The target is the copper-sensing transcriptional repressor CsoR from Dehalococcoides: MSKKHTHKQTRSVINRLSRIEGHIRAIKSMLEEERPCPEILIQLAAVKSAITKASRLVLEDHMESCLYQATKANAPEKEWENLKEALGKYVM

The starting binder is a nanobody of 115 residues: QVQLQESGGGLVQAGGSLRLSCAASGSISNILYMTWYRQAPGKQREWVATMINGGLTIYASSVEGRFTLSRDNAKNTVYLQMNSLKPEDTAVYYCNLETGSSDYWGQGTQVTVSS

This is the structural model for those sequences.
């Protein structure tokens, strides 16, 4: 893969993952403090949502890369198949 | 439509304190995160601190214990209290508001910590 078309969302995804790490660390502390189970579950659900958003950005960035390669490579069917495969893995 | 305005940046000596503000205007629902990021010259943007729906706050390890988030619900404003500032904290600080569907950014406020 050429670095000239690097994923411009990479830093954003890394930052979101850093935030998720901090959030998980806070949940571990809540467990150590014996916080009520409903509070823990609310935070775990928020982490799940944050992971989903990070995954969406990765997928969107991949889709943009596939479209860009299709316009430059004159092989749009191959790039379309790459996109379909990625979507299948995300949905599954 | 949401607009974010950061303020409170400036020049401060090492060991000093600043309080940044991020005021959100407009009607906002489904707020998931209100986040501060920073970007030093020549470096990539990094996550600093986040206030999560429900008031839980989380911090990057580099600022934990020195920075504190708080909010004023009446003004839709989140504050970042920065204590024990170091020259490496010098950066443009950006406020970000993330809803279930949308991502909003302020224009940034400069923080400069002199040695």
């Amino acid at each position: 893969m050429s670095k000239k078309h690097t994923h411009k969302q990479t830093r954003s995804v890394i930052n979101r993952l850093s935030r998720i790490e901090g959030h998980i660390r806070a949940i571990k502390s809540m467990l150590e403090e014996e916080r009520p189970c409903p509070e823990i579950l609310i935070q775990l659900a928020a982490v799940k949502s944050a992971i989903t958003k990070a995954s969406r950005l990765v997928l969107e960035d991949h889709m943009e890369s596939c479209l860009y390669q299709a316009t430059k490579a004159n092989a749009p069917e191959k790039e379309w198949e790459n996109l379909k495969e990625a979507l299948g893995k995300y949905v599954m | 439509q949401v607009q974010l305005q950061e303020s409170g940046g400036g020049l401060v000596q090492a060991g000093g304190s600043l309080r940044l503000s991020c005021a959100a205007s407009g009607s906002i629902s489904n707020i998931l995160y209100m986040t501060w990021y920073r970007q030093a010259p020549g470096k990539q943007r990094e996550w600093v601190a986040t206030m999560i729906n429900g008031g839980l706050t989380i911090y990057a390890s580099s600022v934990e214990g020195r920075f504190t988030l708080s909010r004023d619900n009446a003004k839709n404003t989140v504050y970042l209290q920065m204590n024990s500032l170091k020259p490496e904290d010098t950066a443009v600080y950006y406020c970000n508001l993330e809803t279930g569907s949308s991502d909003y950014w302020g224009q940034g406020t400069q923080v400069t910590v002199s040695s």

The site lies on the target's helices and is rich in positive charge, with R11, R16, R19 and K53 alongside H23 and the small residues G22, A26, A46 and A50. Residues are numbered sequentially along each chain, not by an antibody scheme. All structures and binding effects here are computed, and only experiments could confirm them.

Each mutant is made from the template, the best design so far, and compared with it. Edits always refer to the binder.

## Y33 and D103

Is binding better after Y33->L and D103->V, or not? It is predicted to be worse. In the template, Y33 in CDR1 rests against target R19 and A50 and hydrogen-bonds to the backbone of A46, while D103 in CDR3 forms a salt bridge with target R16. The replacements can make neither polar link, but the mutant has no reliable pose to show which loss matters.

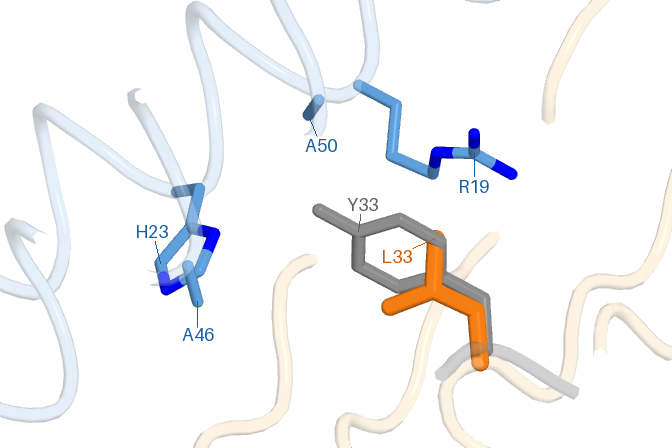
Y33->L overlaid on the template's pose near target R19, H23, A46 and A50, with the old side chain gray, the new one orange and target residues blue. Each close-up shows one of several predicted models, with close polar atoms joined by dashes; only those that persist from model to model count as bonds in the text.

## Y33 and T35

Is the mutant with Y33->K and T35->E worse at binding than the template? Yes, it is modelled as worse, and its placement is uncertain. These CDR1 edits remove the ring at 33 and a threonine that hydrogen-bonds to target R19. Lysine beside that arginine may add repulsion.

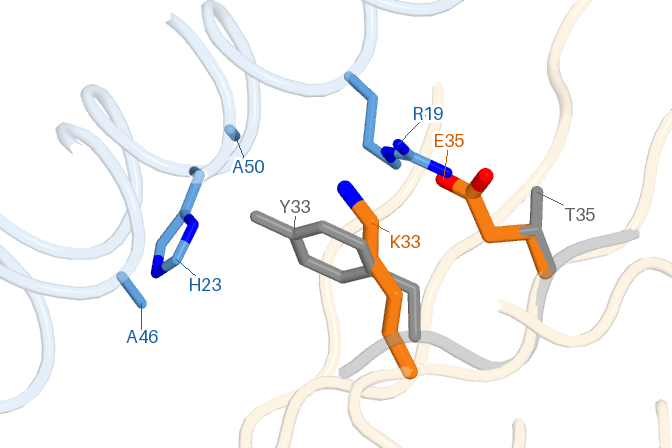
Y33->K and T35->E overlaid on the template's pose, with target R19, H23, A46 and A50.

## N53 and S101

Do N53->K and S101->T raise binding? They don't; predicted binding is flat. Position 53 in CDR2 only grazes target Q43 with either side chain. Position 101 in CDR3 brushes target K53 and, as threonine, R56 too. Such faint contacts probably contribute little.

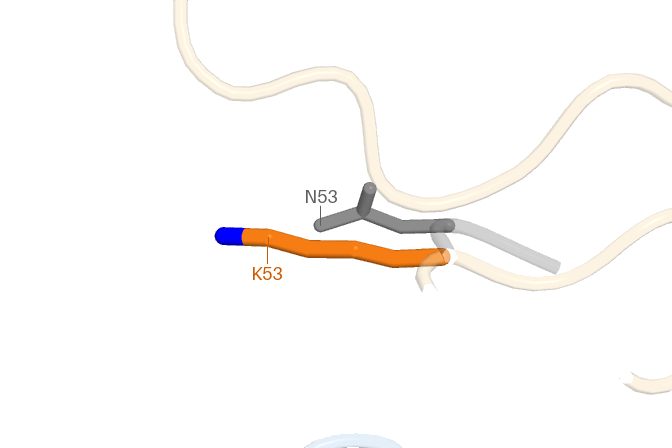
N53->K, with no target residue close enough to draw.

## S101

Does S101->R favor binding or disfavor it? Neither, the prediction suggests. Serine only skims target K53, and arginine finds no lasting partner, so little seems to be lost or gained.

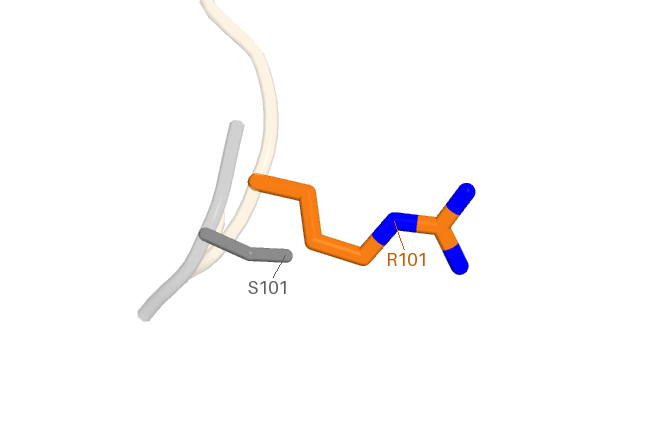
S101->R, with no target residue within drawing range.

## Y33

Is it true that Y33->L alone would leave binding unaffected? No, binding is expected to drop, and no dependable pose emerges. Leucine is hydrophobic but lacks tyrosine's hydroxyl and flat ring, so it probably fits less well against target R19 and A50. This edit does harm even with binder D103 intact.

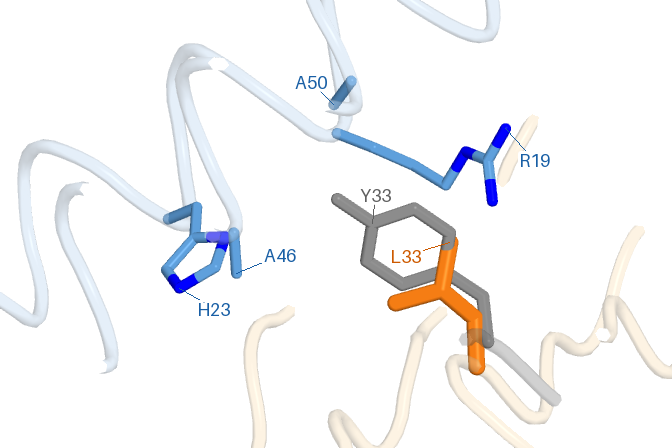
Y33->L beside target R19, H23, A46 and A50.

## I52, I58, Y59 and D103

Do I52->T, I58->E, Y59->W and D103->K give a stronger binder, a weaker one, or no change? A weaker one is predicted, with no trustworthy placement. In the template's CDR2, I52 leans on target H23, I58 covers target R19, G22 and H23, and Y59 has no stable contact. Making that patch polar could hurt, as could turning the acidic partner of target R16 into a lysine.

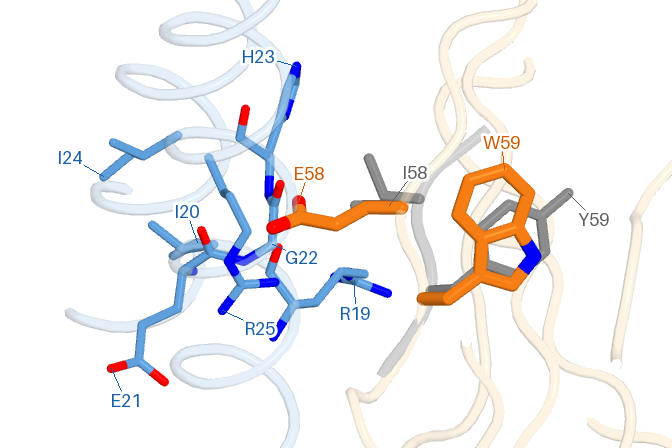
I58->E and Y59->W overlaid on the template's pose, along target R19 through R25.

## N53, L56, I58 and T99

Is binding better after N53->Q, L56->D, I58->L and T99->Q? No, it is computed to be about the same. In CDR2, Q53 still grazes target Q43, D56 trades target Q43 for packing on M30 and a salt bridge with R35, and L58 keeps target G22 and H23 but leaves R19. In CDR3, position 99 loses its backbone hydrogen bond to target K53. Gains and losses may cancel.

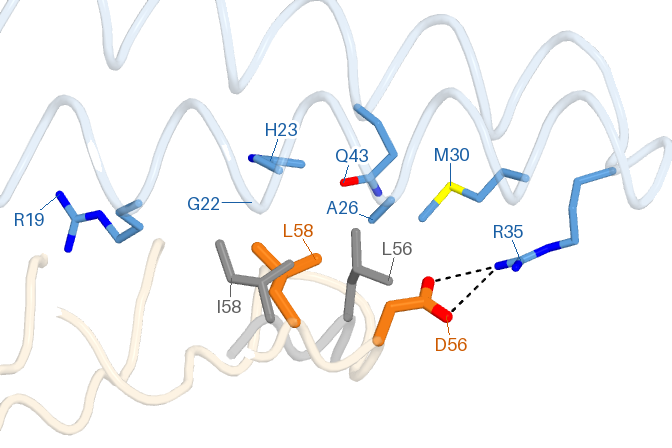
I58->L and L56->D among target R19, G22, H23, A26, M30, R35 and Q43.

## N53

Is the N53->G mutant worse at binding than the template? No, their predictions are comparable. The faint touch on target Q43 disappears, and contacts shift elsewhere: binder Y59 and E64 engage target R25, for example, while binder Y33 leaves target A50. The rearrangement brings no apparent advantage.

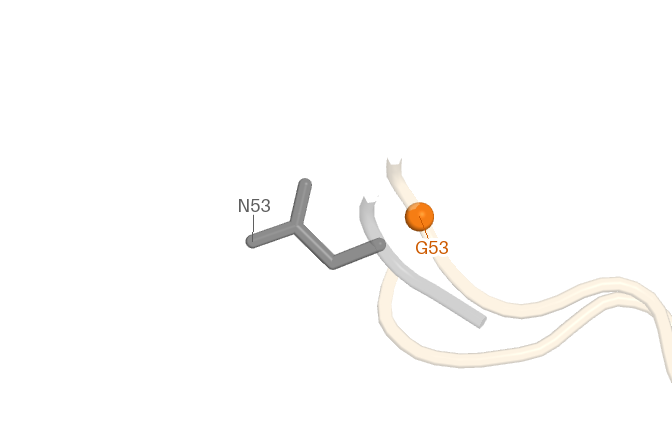
N53->G, with no target residue near enough to show.

## I52

Does I52->S raise binding? It doesn't; modelled binding stays level. Serine exchanges packing on target H23 for a hydrogen bond to Q43, while binder T35 and I58 lose contacts with target R19. A small polar residue seems tolerable here, perhaps because the new bond compensates.

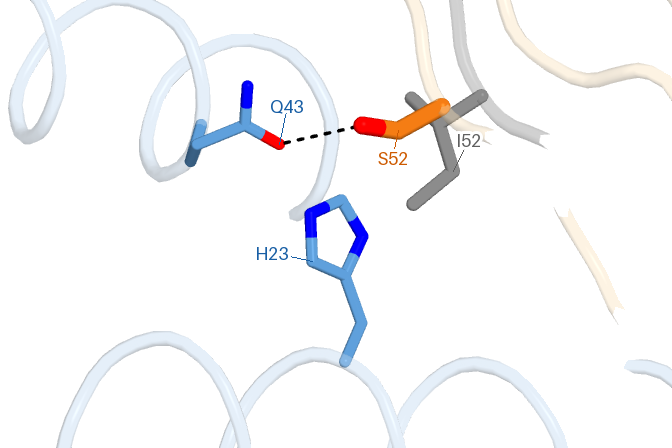
I52->S with target H23 and Q43.

## Y33 and E98

Do Y33->M and E98->R favor binding or disfavor it? They are predicted to disfavor it, and the pose is unresolved. E98 in CDR3 forms salt bridges with target R16, R19 and K53, so arginine would probably be repelled there. The ring at 33 goes too, which leaves the blame unassigned.

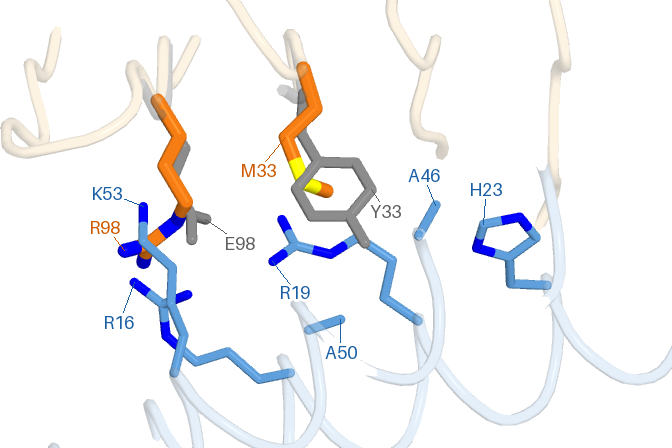
Y33->M and E98->R overlaid on the template's pose, with target R16, R19, H23, A46, A50 and K53.

## T50 and I52

Is it true that T50->L and I52->V would leave binding unaffected? No, predicted binding rises, and this mutant becomes the template. Both CDR2 positions keep their partners, L50 on target R19 and V52 on target H23. Framework W47 gains a hydrogen bond to target S18 and packing on G22, binder I58 shifts from target R19 to A26, and binder R45 loses its backbone bond to target N15. A larger hydrophobic residue at 50 with a smaller one at 52 may seat this face more snugly.

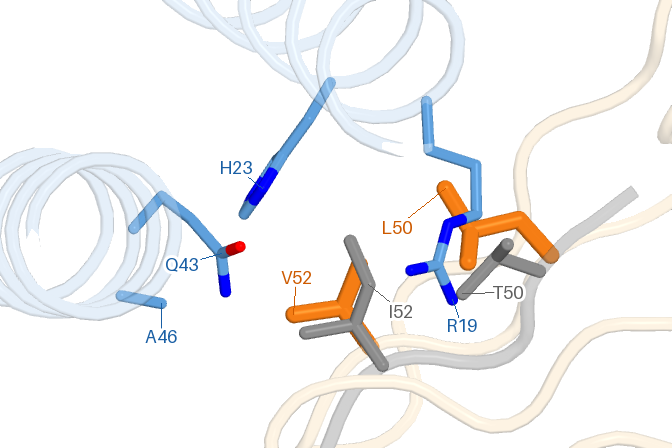
T50->L and I52->V near target R19, H23, Q43 and A46.

## N53, I58, Y59 and S102

Where do N53->G, I58->V, Y59->I and S102->R belong: stronger binder, weaker binder, or no change? Essentially no change is predicted. The shorter V58 keeps target G22 but loses H23 and A26, possibly offset by a backbone hydrogen bond from I59 to target R25. Position 53 stays unengaged, and 102 in CDR3 still holds target K53 through its backbone.

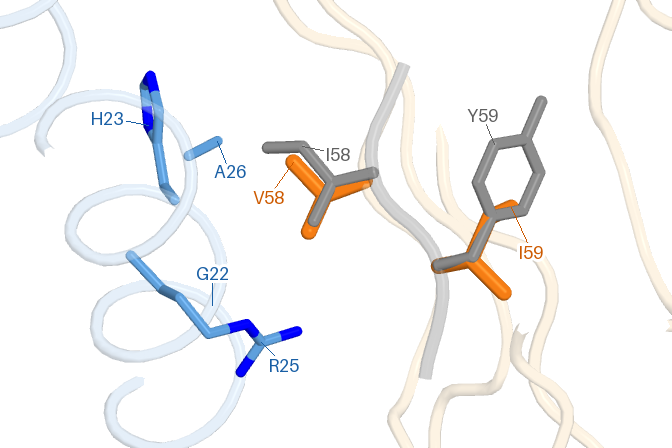
I58->V and Y59->I beside target G22, H23, R25 and A26.

## Y33, L50, Y59 and E98

Is binding better after Y33->N, L50->T, Y59->H and E98->I, or not? It is predicted to be far worse, with no credible pose. The mutant gives up Y33, which now also packs against and hydrogen-bonds to target H23, along with the leucine on target R19 and the charge facing R16, R19 and K53. Any of these losses could contribute, whereas binder Y59 only brushes target R25.

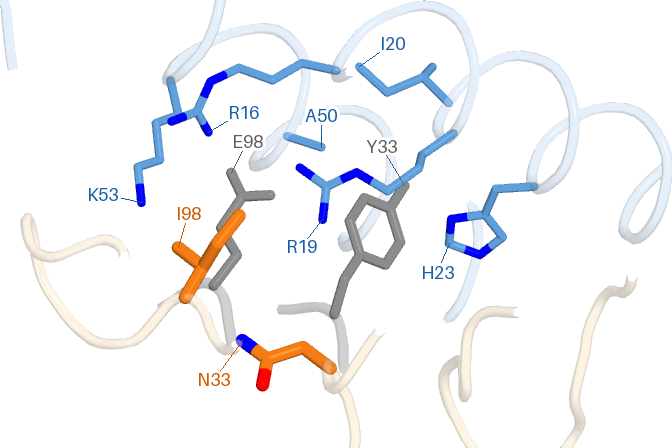
E98->I and Y33->N overlaid on the template's pose, with target R16, R19, I20, H23, A50 and K53.

## T57

Is the T57->L mutant worse at binding than the template? No, it is modelled as better, and the edit is carried forward. Neither residue at this CDR2 position holds a steady contact with the target, so the contacts don't explain the gain.

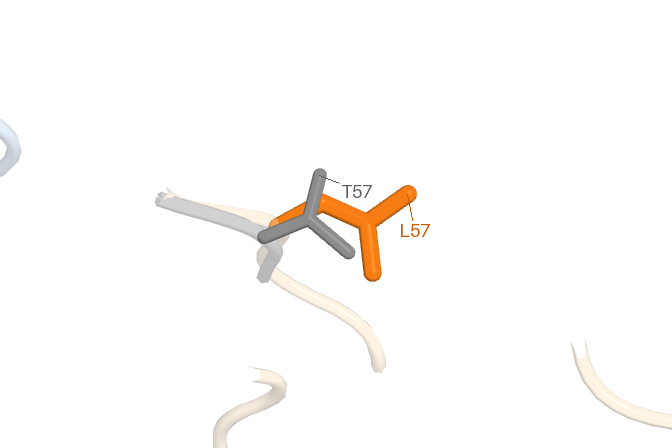
T57->L, with no target residue close enough to appear.

## Y33 in the current template

Does Y33->L raise binding now that L50, V52 and L57 are in place? It doesn't; it lowers predicted binding sharply and leaves the placement in doubt. Tyrosine here lies against target R19, H23 and A50 and hydrogen-bonds to H23. The accumulated edits apparently cannot make up for its replacement by leucine.

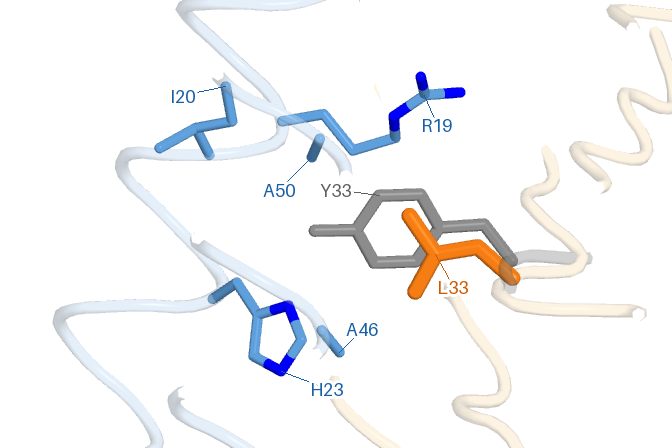
Y33->L among target R19, I20, H23, A46 and A50.

## L50 and I58

Do L50->Y and I58->S favor binding or disfavor it? They strongly disfavor it in the prediction. Y50 stays on target R19 and adds hydrogen bonding to R19 and H23, and binder D103 gains a salt bridge with target K53. However, S58 abandons target H23 and A26, and binder W47 loses its bond to the backbone of target S18. Lost hydrophobic cover or extra bulk at 50 may outweigh the new polar links.

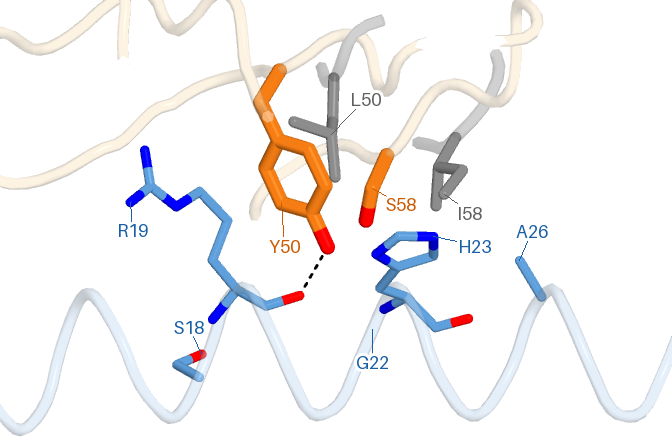
L50->Y and I58->S with target S18, R19, G22, H23 and A26.

## Y33, N53, T99 and S101

Would Y33->F, N53->I, T99->R and S101->T leave binding unaffected? No, binding is expected to rise, and all four edits enter the template. F33 gives up target R19 and the hydrogen bond to H23, yet nestles against H23, A46 and A50, suggesting that the ring matters more than the hydroxyl. The backbone of I53 bonds to target Q43, R99 loses the backbone bond to target K53, and T101 still only grazes that lysine. Binder L56 and I58 add packing on target A26 and G22, respectively. No single edit can take the credit.

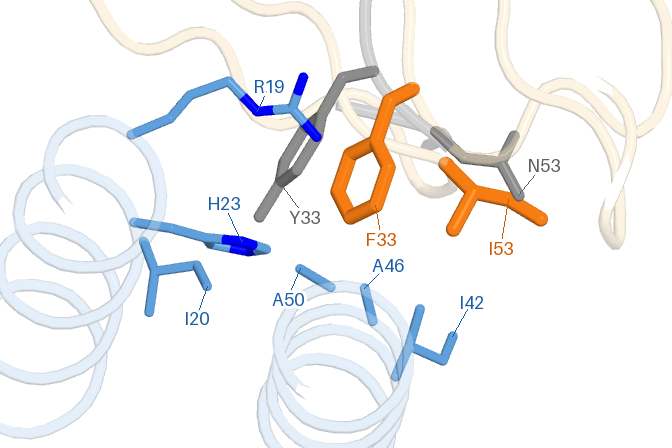
Y33->F and N53->I near target R19, I20, H23, I42, A46 and A50.

## F33

Does F33->N make a stronger binder, a weaker binder, or no change? A much weaker binder, as computed. Asparagine keeps none of the ring's contacts with target H23, A46 and A50, and neighboring binder L32 lets go of target A46. It is probably too short and polar for this surface.

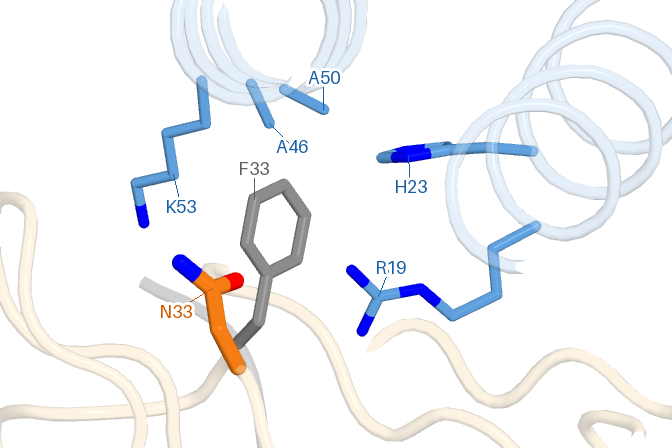
F33->N with target R19, H23, A46, A50 and K53.

## V52

Is binding better after V52->R, or not? It is predicted to be far worse. Arginine still lies against target H23 but brings positive charge close to target R19. Although binder T35 and W47 gain contacts, binder F33 loses target H23 and A46. Since serine is tolerated here in an earlier template, repulsion and bulk are the likely causes.

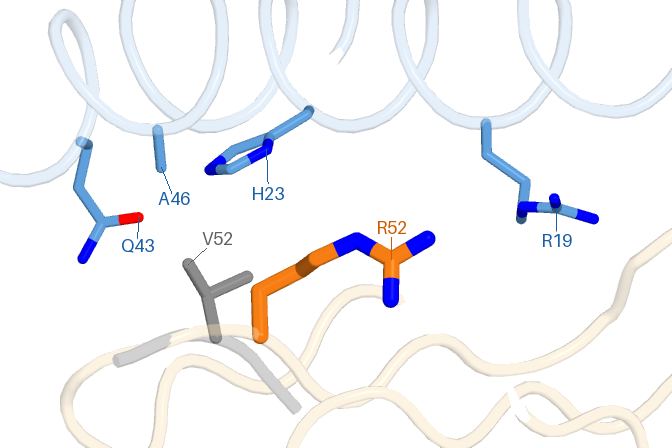
V52->R beside target R19, H23, Q43 and A46.

## The resulting design

The best design overall carries Y33->F, T50->L, I52->V, N53->I, T57->L, T99->R and S101->T: QVQLQESGGGLVQAGGSLRLSCAASGSISNILFMTWYRQAPGKQREWVALMVIGGLLIYASSVEGRFTLSRDNAKNTVYLQMNSLKPEDTAVYYCNLERGTSDYWGQGTQVTVSS

It is predicted to bind far better than the starting nanobody, with moderate confidence in the modelled interface.

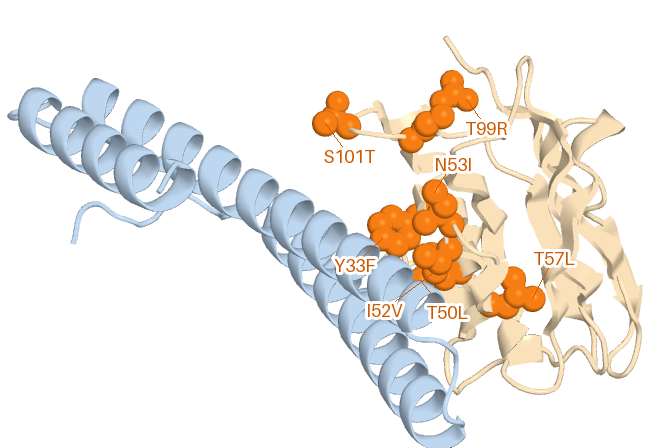
The whole final complex, with the target pale blue, the binder pale orange and side chains that differ from the start as orange spheres.

## What does this target want from a binder?

The predictions favor an aromatic ring at binder position 33, against target H23, A46 and A50. They also favor a hydrophobic CDR2 face: L50 on target R19, a compact residue such as V52 on target H23, and I58 over target G22, H23 and A26. Leucine at binder position 57 helps for reasons the contacts don't reveal.

Around this core, the favored design keeps acidic E98 facing target R16, R19 and K53, and D103 facing target R16. Binder T35 and Y37 hydrogen-bond to target R19, and binder W47 spans target N15, S18 and R19, though none of these supporting positions is tested alone. Binder positions 53 and 101 accept varied side chains.

The predictions argue against replacing the ring at 33 with an aliphatic or polar side chain, and against arginine at 52. Less certainly, because the edits come in groups, they also discourage removing the acids at 98 and 103, enlarging 50 to tyrosine, or making 58 polar.